# A minibinder against a Bacillales NAD-dependent DNA ligase

The binder covered a surface of the ligase made of an exposed strand edge, the loops that follow it and the face of a helix near the end of the sequence shown. The starting design was a 75-residue minibinder with one strand and four helices.

Target sequence: MINKDNSEIIFFSDPVENLTHPFYKKQIVFTGALSTMTRSEASKQVKAYGGYLQGAVTQHTDFVVLGNKRRGISAKQHKAEQLIREGQDIQILIEDDFLWLISIPKKDDK

Starting binder: HEVALDVAPFSDDELVEYLAEAFGLSAAETEELRRAVIRFGRRRDSNMLSAAVYKVLQGDAERRRRGVERLRRLQ

The predicted pose of the binder on its target:
Amino acid sequence: MINKDNSEIIFFSDPVENLTHPFYKKQIVFTGALSTMTRSEASKQVKAYGGYLQGAVTQHTDFVVLGNKRRGISAKQHKAEQLIREGQDIQILIEDDFLWLISIPKKDDK
Amino acid sequence: HEVALDVAPFSDDELVEYLAEAFGLSAAETEELRRAVIRFGRRRDSNMLSAAVYKVLQGDAERRRRGVERLRRLQ
Repeated sequence: MINKDNSEIIFFSDPVENLTHPFYKKQIVFTGALSTMTRSEASKQVKAYGGYLQGAVTQHTDFVVLGNKRRGISAKQHKAEQLIREGQDIQILIEDDFLWLISIPKKDDK
Repeated sequence: HEVALDVAPFSDDELVEYLAEAFGLSAAETEELRRAVIRFGRRRDSNMLSAAVYKVLQGDAERRRRGVERLRRLQ
């Protein structure tokens, strides 16, 4: 079922001089080791898109990224799930979701 | 130059097909877009869907230009 917010407006632009990435001005928390890159590499990607890294999950967190090498459900994931149940707009991403998001091209050079 | 698209009237499937036609997506590209719409398309900020379309086009500016123009005409 489509989200009941029926007033969503999406902009498509040409040319794209400033492609606005989904991480732009968003607060991201990592939990669990990634299988594809180091935490430092992942953090660099988030910062390159204008995102902010947080050490703890709060009501202001936008994304929680679960690394594929995590063992069980972390305290960060539990906190995120609790806040989501309370109505906070937090999205939990698996590592494949994160990889897809950082693969978005940064420029129109084709 | 921007085109504003009100996506509220569309089901996920309708939105995917509408954008696939506007941007001339292959079958494989359409399926990649469908996954993104299902997973991310309802984030409240508008950047997610347009970024997903752009990602599927692999940065092809000519295809994006033509697609944006087609969306403008369909409005």

The binder's strand paired with the target backbone at Ile10 and Phe12, and several hydrophobic binder side chains gathered around that phenylalanine. Binder helices 2 and 3 met target Trp100 and Leu101, while salt bridges reached target Glu8, Asp14, Lys26, Asp89 and Asp97.

All structures and binding outcomes here were computed, and none was tested by experiment. Each variant was built on, and compared with, the best design so far, called the template. Mutations always refer to the binder.

## Phe23Tyr, Arg44Gln and Leu71Lys

Given these mutations, the model expected greatly diminished binding. It could not place the binder reliably. Binder Phe23 and Leu71 had both rested against target Phe12, whereas Arg44 had no stable contact. Adding a hydroxyl and a charge to that hydrophobic cluster may have disrupted it.

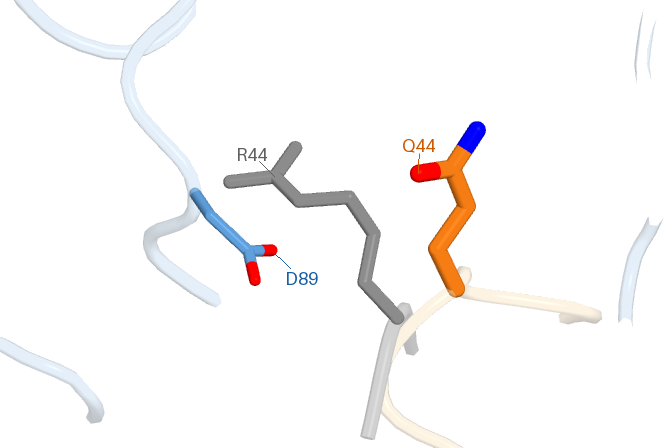
Arg44Gln near target Asp89, with the old side chain gray, the new one orange and target residues blue, as in all close-ups. Only one of the repeated predictions is pictured each time, with dashes for its possible hydrogen bonds; the discussion ignores those that don't recur across predictions.

## Asp60Lys

Under Asp60Lys, the predicted interaction was essentially unaffected. Neither side chain at this loop position held a contact with the target, which probably explains why reversing the charge mattered so little. The template was retained.

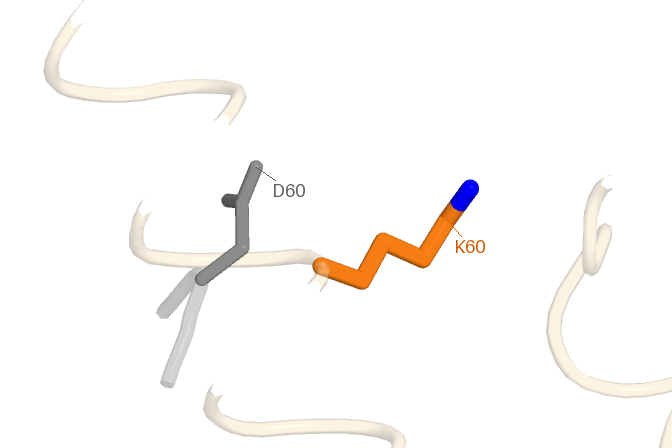
Asp60Lys, with the old binder laid onto the new pose and no target residue close enough to draw.

## Ala36Pro, Arg39Glu and Met48Gln

The computed change in binding for this variant was a decrease. Its position on the target became uncertain. Binder Ala36 had touched target Trp100, Arg39 had formed a salt bridge with target Asp97, and Met48 had lain against target Pro22 and Leu101. Proline in a helix, an acid facing an acid and a polar group on a hydrophobic patch were all plausible causes.

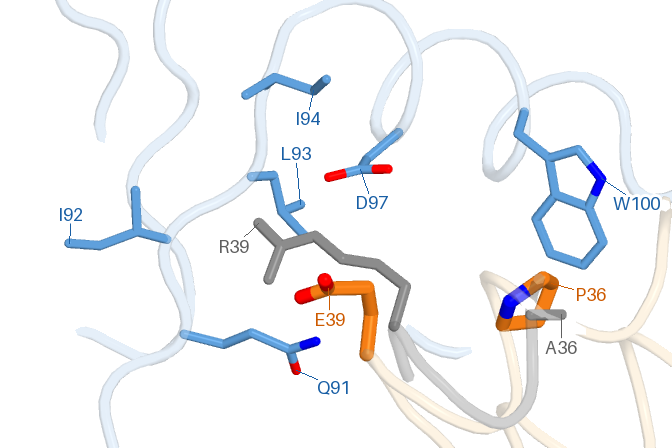
Arg39Glu and Ala36Pro, with target Gln91 to Ile94, Asp97 and Trp100.

## Asp12Tyr, Ala51Val and Arg64Ala

All told, this variant was predicted to bind about as well as the template, which stayed in place. Binder Tyr12 found target Ile2, and Val51 touched target Ile104 instead of Pro22. Binder Ala64 met target Pro15 but lost the arginine's bonds to target Ser13 and Asp14. Either those bonds were dispensable or the new contacts offset their loss.

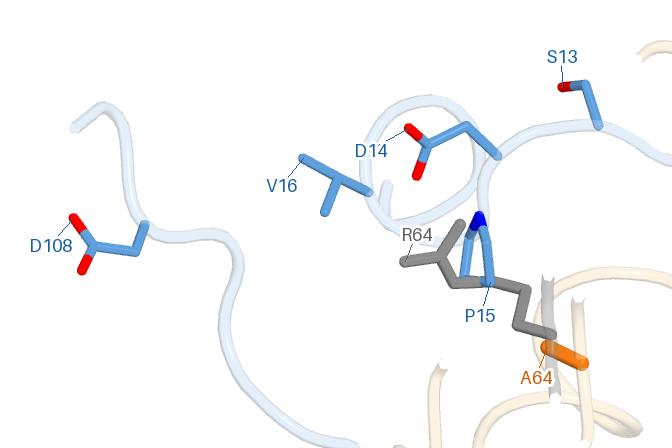
Arg64Ala, with target Ser13 to Val16 and Asp108.

## Phe10Tyr, Ser46Val and Arg65Lys

Predicted affinity showed no real departure from the template, and the mutations were set aside. Binder position 10 stayed clear of the target, and Lys65 met target Asp14 as the arginine had. Binder Val46 only grazed target Ile9 and Ile10, where serine had rested against Ile10, so the added hydrophobic bulk apparently found little use.

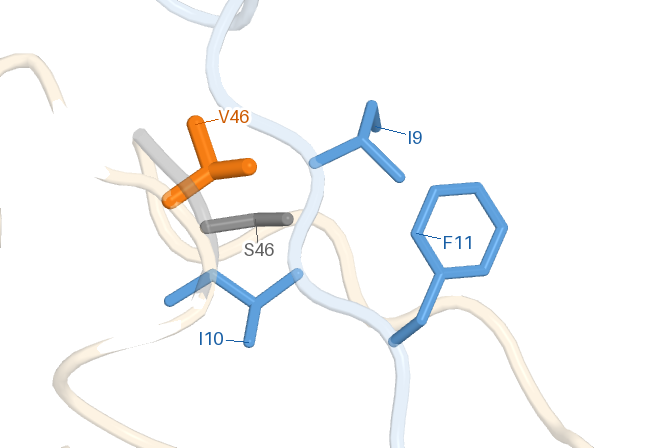
Ser46Val beside target Ile9, Ile10 and Phe11.

## Arg44Met, Asn47Asp and Lys55Arg

With these mutations, the model expected diminished binding. Binder Met44 reached target Ile2, and Asp47 kept the contact with target Thr20. Binder Arg55 stayed against target Trp100 and Ile104, gaining a hydrogen bond to Ser103 while losing touch with Pro105. These contacts did not explain the decline.

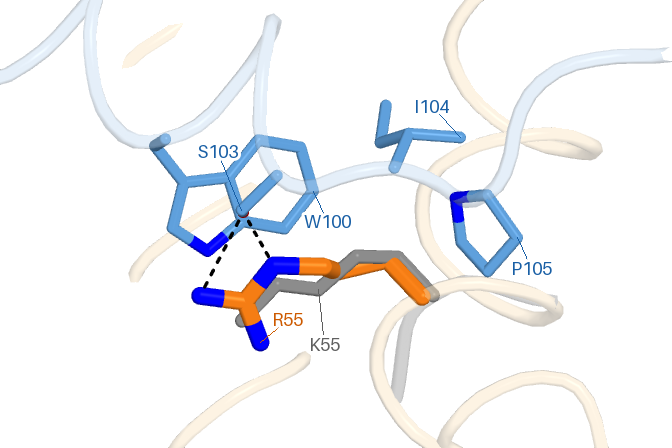
Lys55Arg, with target Trp100, Ser103, Ile104 and Pro105.

## Val7Trp, Glu32Arg and Ser46Asn

Under this variant, the modelled interaction was disfavoured. No dependable arrangement of the complex emerged. Binder Val7 had paired with the backbone of target Glu8 and, like Ser46, touched target Ile10, while Glu32 had hydrogen-bonded to target Trp100. Tryptophan may have crowded the strand's end, and arginine cannot accept a hydrogen bond from an indole as glutamate can.

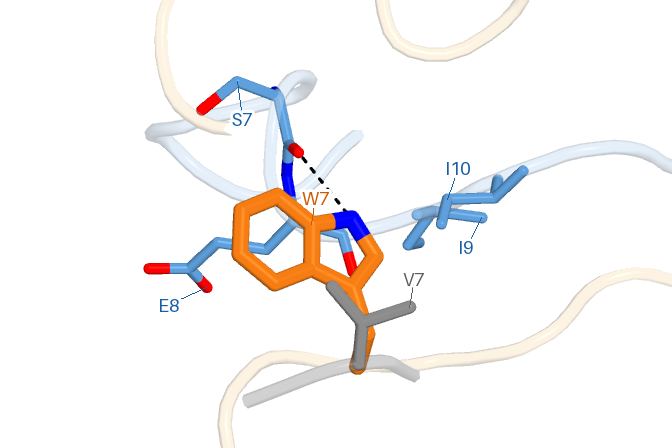
Val7Trp beside target Ser7 to Ile10.

## Ala8Ser, Asn47Asp and Ala51Tyr

The computed change in binding was an increase, and this variant became the template. Where alanine had touched only target Pro22, binder Tyr51 also reached target Leu19, His21 and Leu101 and hydrogen-bonded to the Leu101 backbone. Binder Ser8 settled against target Glu8, and Asp47 remained on target Thr20. A ring bridging the target's loop and helix was the likeliest source of the gain, though it was not tested alone.

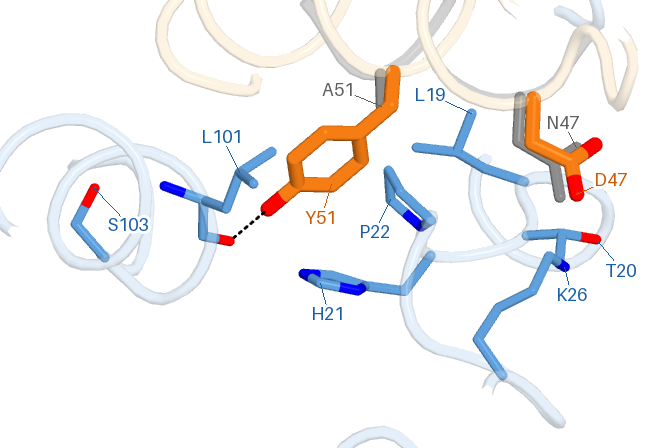
Ala51Tyr and Asn47Asp, with target Leu19 to Pro22, Lys26, Leu101 and Ser103.

## Phe23Leu, Arg39Leu and Leu71Glu

Overall, this variant was predicted to bind far more weakly. The model found no convincing placement. Leucine at binder position 39 could not reproduce the salt bridge to target Asp97. The other mutations shrank one neighbour of target Phe12 and put a charge on another, so either region could have been responsible.

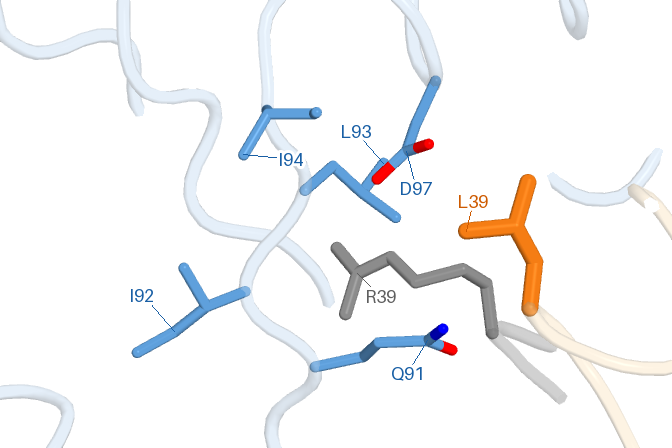
Arg39Leu, with target Gln91 to Ile94 and Asp97.

## Glu32Gln, Tyr51Gln and Lys55Glu

Predicted affinity fell far below the template's. The binding mode was left unresolved. Binder Glu32 had hydrogen-bonded to target Trp100, Tyr51 to the backbone of target Leu101, and Lys55 to target Ser103 and the Trp100 backbone. Removing the ring and placing an acid near the helix's backbone carbonyls probably undermined this patch.

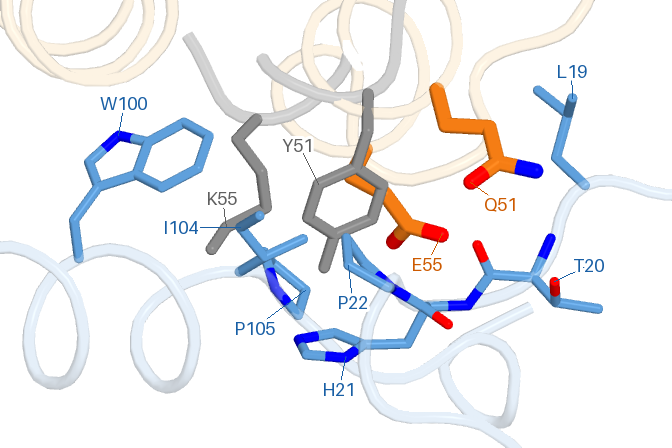
Tyr51Gln and Lys55Glu, with target Leu19 to Pro22, Trp100, Ile104 and Pro105.

## Arg43Glu, Arg44His and Leu71Glu

Given these mutations, the model expected much poorer binding. The complex could not be modelled with assurance. In the template, both binder arginines formed salt bridges with target Asp89, which Glu43 would tend to repel. Binder Leu71, beside target Phe12, also became charged, so the loss could not be assigned to the arginines alone.

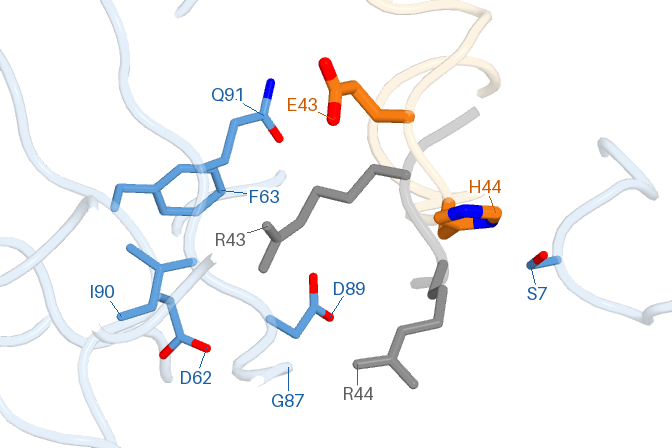
Arg43Glu and Arg44His, with target residues including Asp62, Phe63, Asp89 and Gln91.

## Glu32Phe, Arg43His and Lys55Arg

Under this variant, the predicted interaction was strongly disfavoured. Binder Phe32 lay against target Trp100 without glutamate's hydrogen bond, and His43 gave up the salt bridge to target Asp89, merely brushing Ser7. Binder Tyr51 also lost its bond to the target backbone. Since Arg55 preserved lysine's hydrogen bonds, the other mutations were the likelier causes.

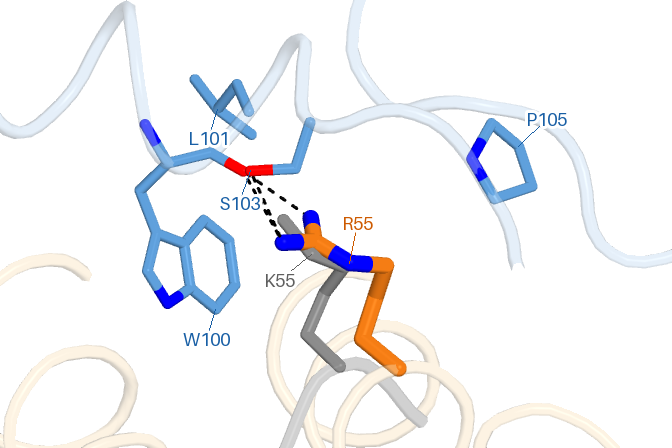
Lys55Arg, with target Trp100, Leu101, Ser103 and Pro105.

## Ser50Asp

Computed binding increased with Ser50Asp, which was carried into the template. Serine had simply touched target Phe12. Aspartate kept that contact, reached target Leu19 and hydrogen-bonded to both the backbone and side chain of target Ser13. Binder Arg72 also gained a salt bridge to target Asp14. This mutation alone produced the gain, probably because a carboxylate suited the backbone amide and hydroxyl of that serine.

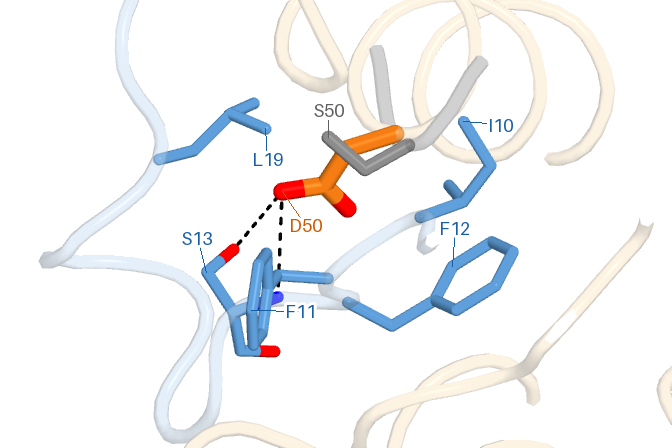
Ser50Asp, with target Ile10 to Ser13 and Leu19.

## Leu49Met, Lys55Arg and Val68Ile

All told, this variant was predicted to bind more strongly, and it became the template. Binder Met49 kept the contact with target Ile10, while Ile68 reached target Phe12 as well as Asp14. Binder Arg55 bonded to target Trp100 and Ser103 and, along with Tyr51 and Tyr54, now touched target Ile104. Closer packing may have helped, but Lys55Arg had also appeared in weaker variants and could not be credited separately.

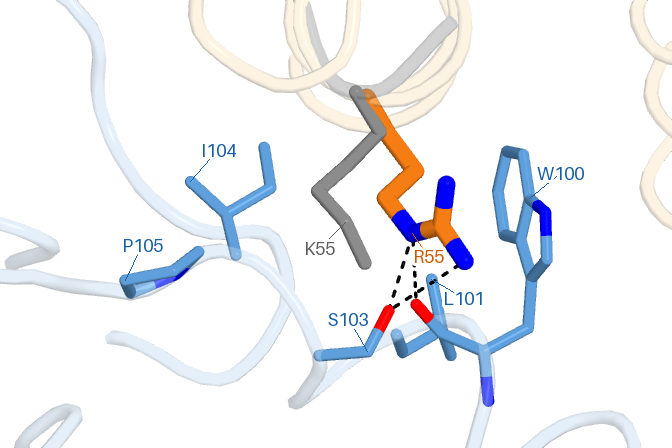
Lys55Arg, with target Trp100, Leu101 and Ser103 to Pro105.

## Val3Tyr, Asp50Asn and Arg64Tyr

Predicted affinity declined steeply from the template. Binder Tyr3 preserved the strand pairing at target Phe12. However, Asn50 bonded to the backbone of target Phe11 instead of Ser13, and Tyr64 lost arginine's bonds to the same serine. Alanine had been tolerated at position 64 in an earlier template, so losing the aspartate or adding bulky rings seemed likelier explanations.

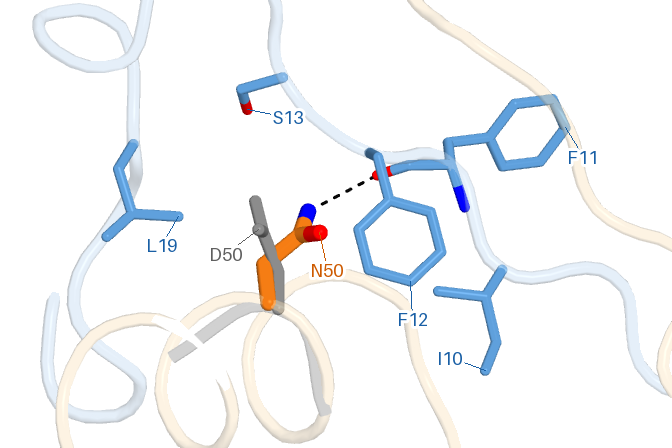
Asp50Asn, with target Ile10 to Ser13 and Leu19.

## His1Tyr, Asp47Met and Tyr51Met

With these mutations, the model expected sharply diminished binding. Binder Tyr1 gained a backbone hydrogen bond with target Asp14, but Met47 hardly reached target Thr20. Binder Met51 kept most of tyrosine's neighbours while losing target Leu101 and the bond to its backbone, suggesting that hydrophobic bulk alone was a poor substitute. The salt bridge from binder Arg72 to target Asp14 also disappeared.

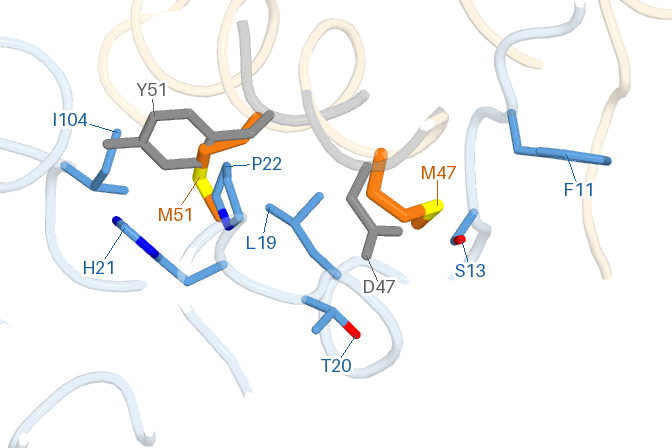
Tyr51Met and Asp47Met, with target Phe11, Ser13, Leu19 to Pro22 and Ile104.

## Met49Arg, Gly59Leu and Arg72Lys

Under this variant, the modelled interaction was heavily disfavoured. The binder's placement became unreliable. Binder Met49 had rested on target Ile10, Gly59 had skimmed target Ile104, and Arg72 had paired with target Asp14. A charge against isoleucine was a plausible cause, as was replacing a flexible loop glycine.

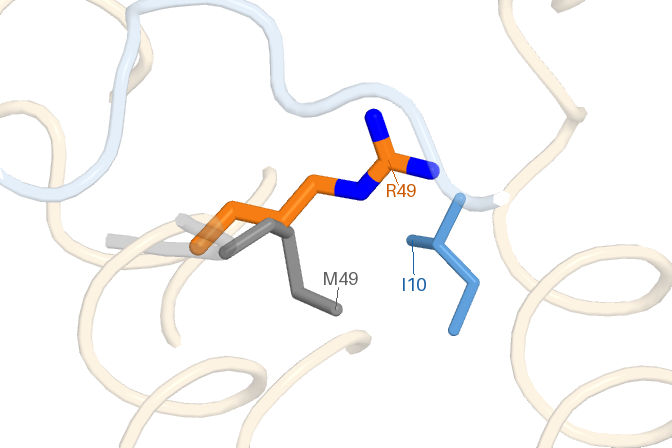
Met49Arg beside target Ile10.

## Asp47Gln

Computed binding decreased with Asp47Gln, so the template was kept. Aspartate had only touched target Thr20, whereas glutamine hydrogen-bonded to target Thr20, Lys26 and the His21 backbone. The contacts did not account for the loss, and showed that extra hydrogen bonds need not improve a prediction.

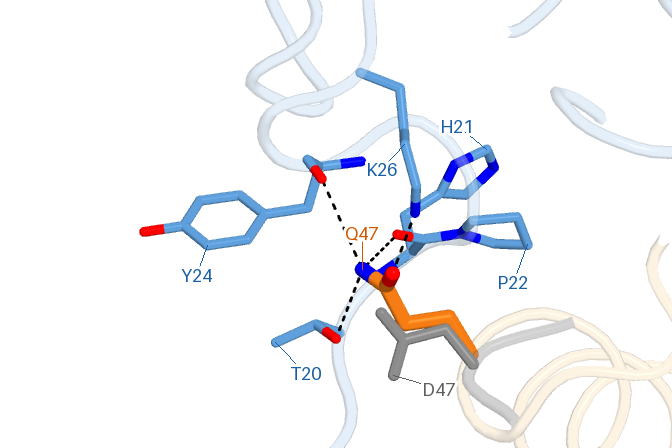
Asp47Gln, with target Thr20 to Pro22, Tyr24 and Lys26.

## The final design and what the target favoured

The best design carried Ala8Ser, Asn47Asp, Leu49Met, Ser50Asp, Ala51Tyr, Lys55Arg and Val68Ile. It was predicted to bind far better than the starting design, with a confidently modelled interface.

Final binder: HEVALDVSPFSDDELVEYLAEAFGLSAAETEELRRAVIRFGRRRDSDMMDYAVYRVLQGDAERRRRGIERLRRLQ

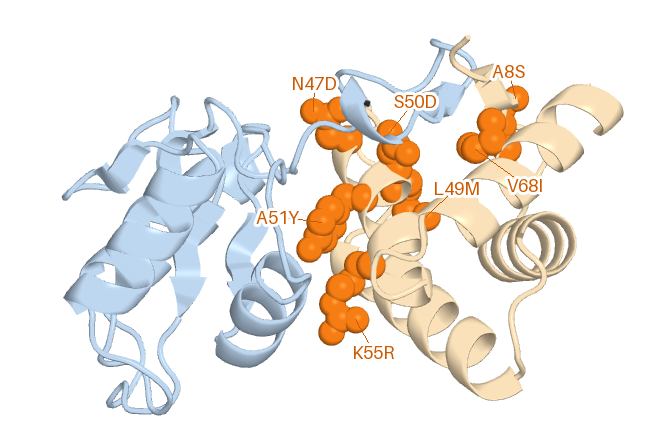
The final complex, with the target pale blue, the binder pale orange and side chains that differ from the start as orange spheres.

The predictions favoured a binder that paired through positions 3, 5 and 7 with the target's strand edge and kept that region hydrophobic. Binder Leu5, Leu19, Phe23, Val53, Ile68 and Leu71 surrounded target Phe12, and methionine or leucine at position 49 covered target Ile10. Beside them, aspartate at binder position 50, bonded to target Ser13, was the only gain traced to a single mutation.

At the target's helix, the predictions favoured tyrosine at binder position 51, with its ring against the neighbouring loop and a hydrogen bond to the Leu101 backbone. Binder Phe40 and Met48 added hydrophobic cover, while Glu32 and a basic residue at position 55 bonded to target Trp100. Binder Arg39 and Arg43 complemented target Asp97 and Asp89, and aspartate was preferred to glutamine at binder position 47.

The predictions argued against charges at binder positions 49 and 71, acids at 39, 43 and 55, and replacing Glu32, Asp50 or Tyr51. Those warnings came from combined mutations, so the cost of each alone remained uncertain.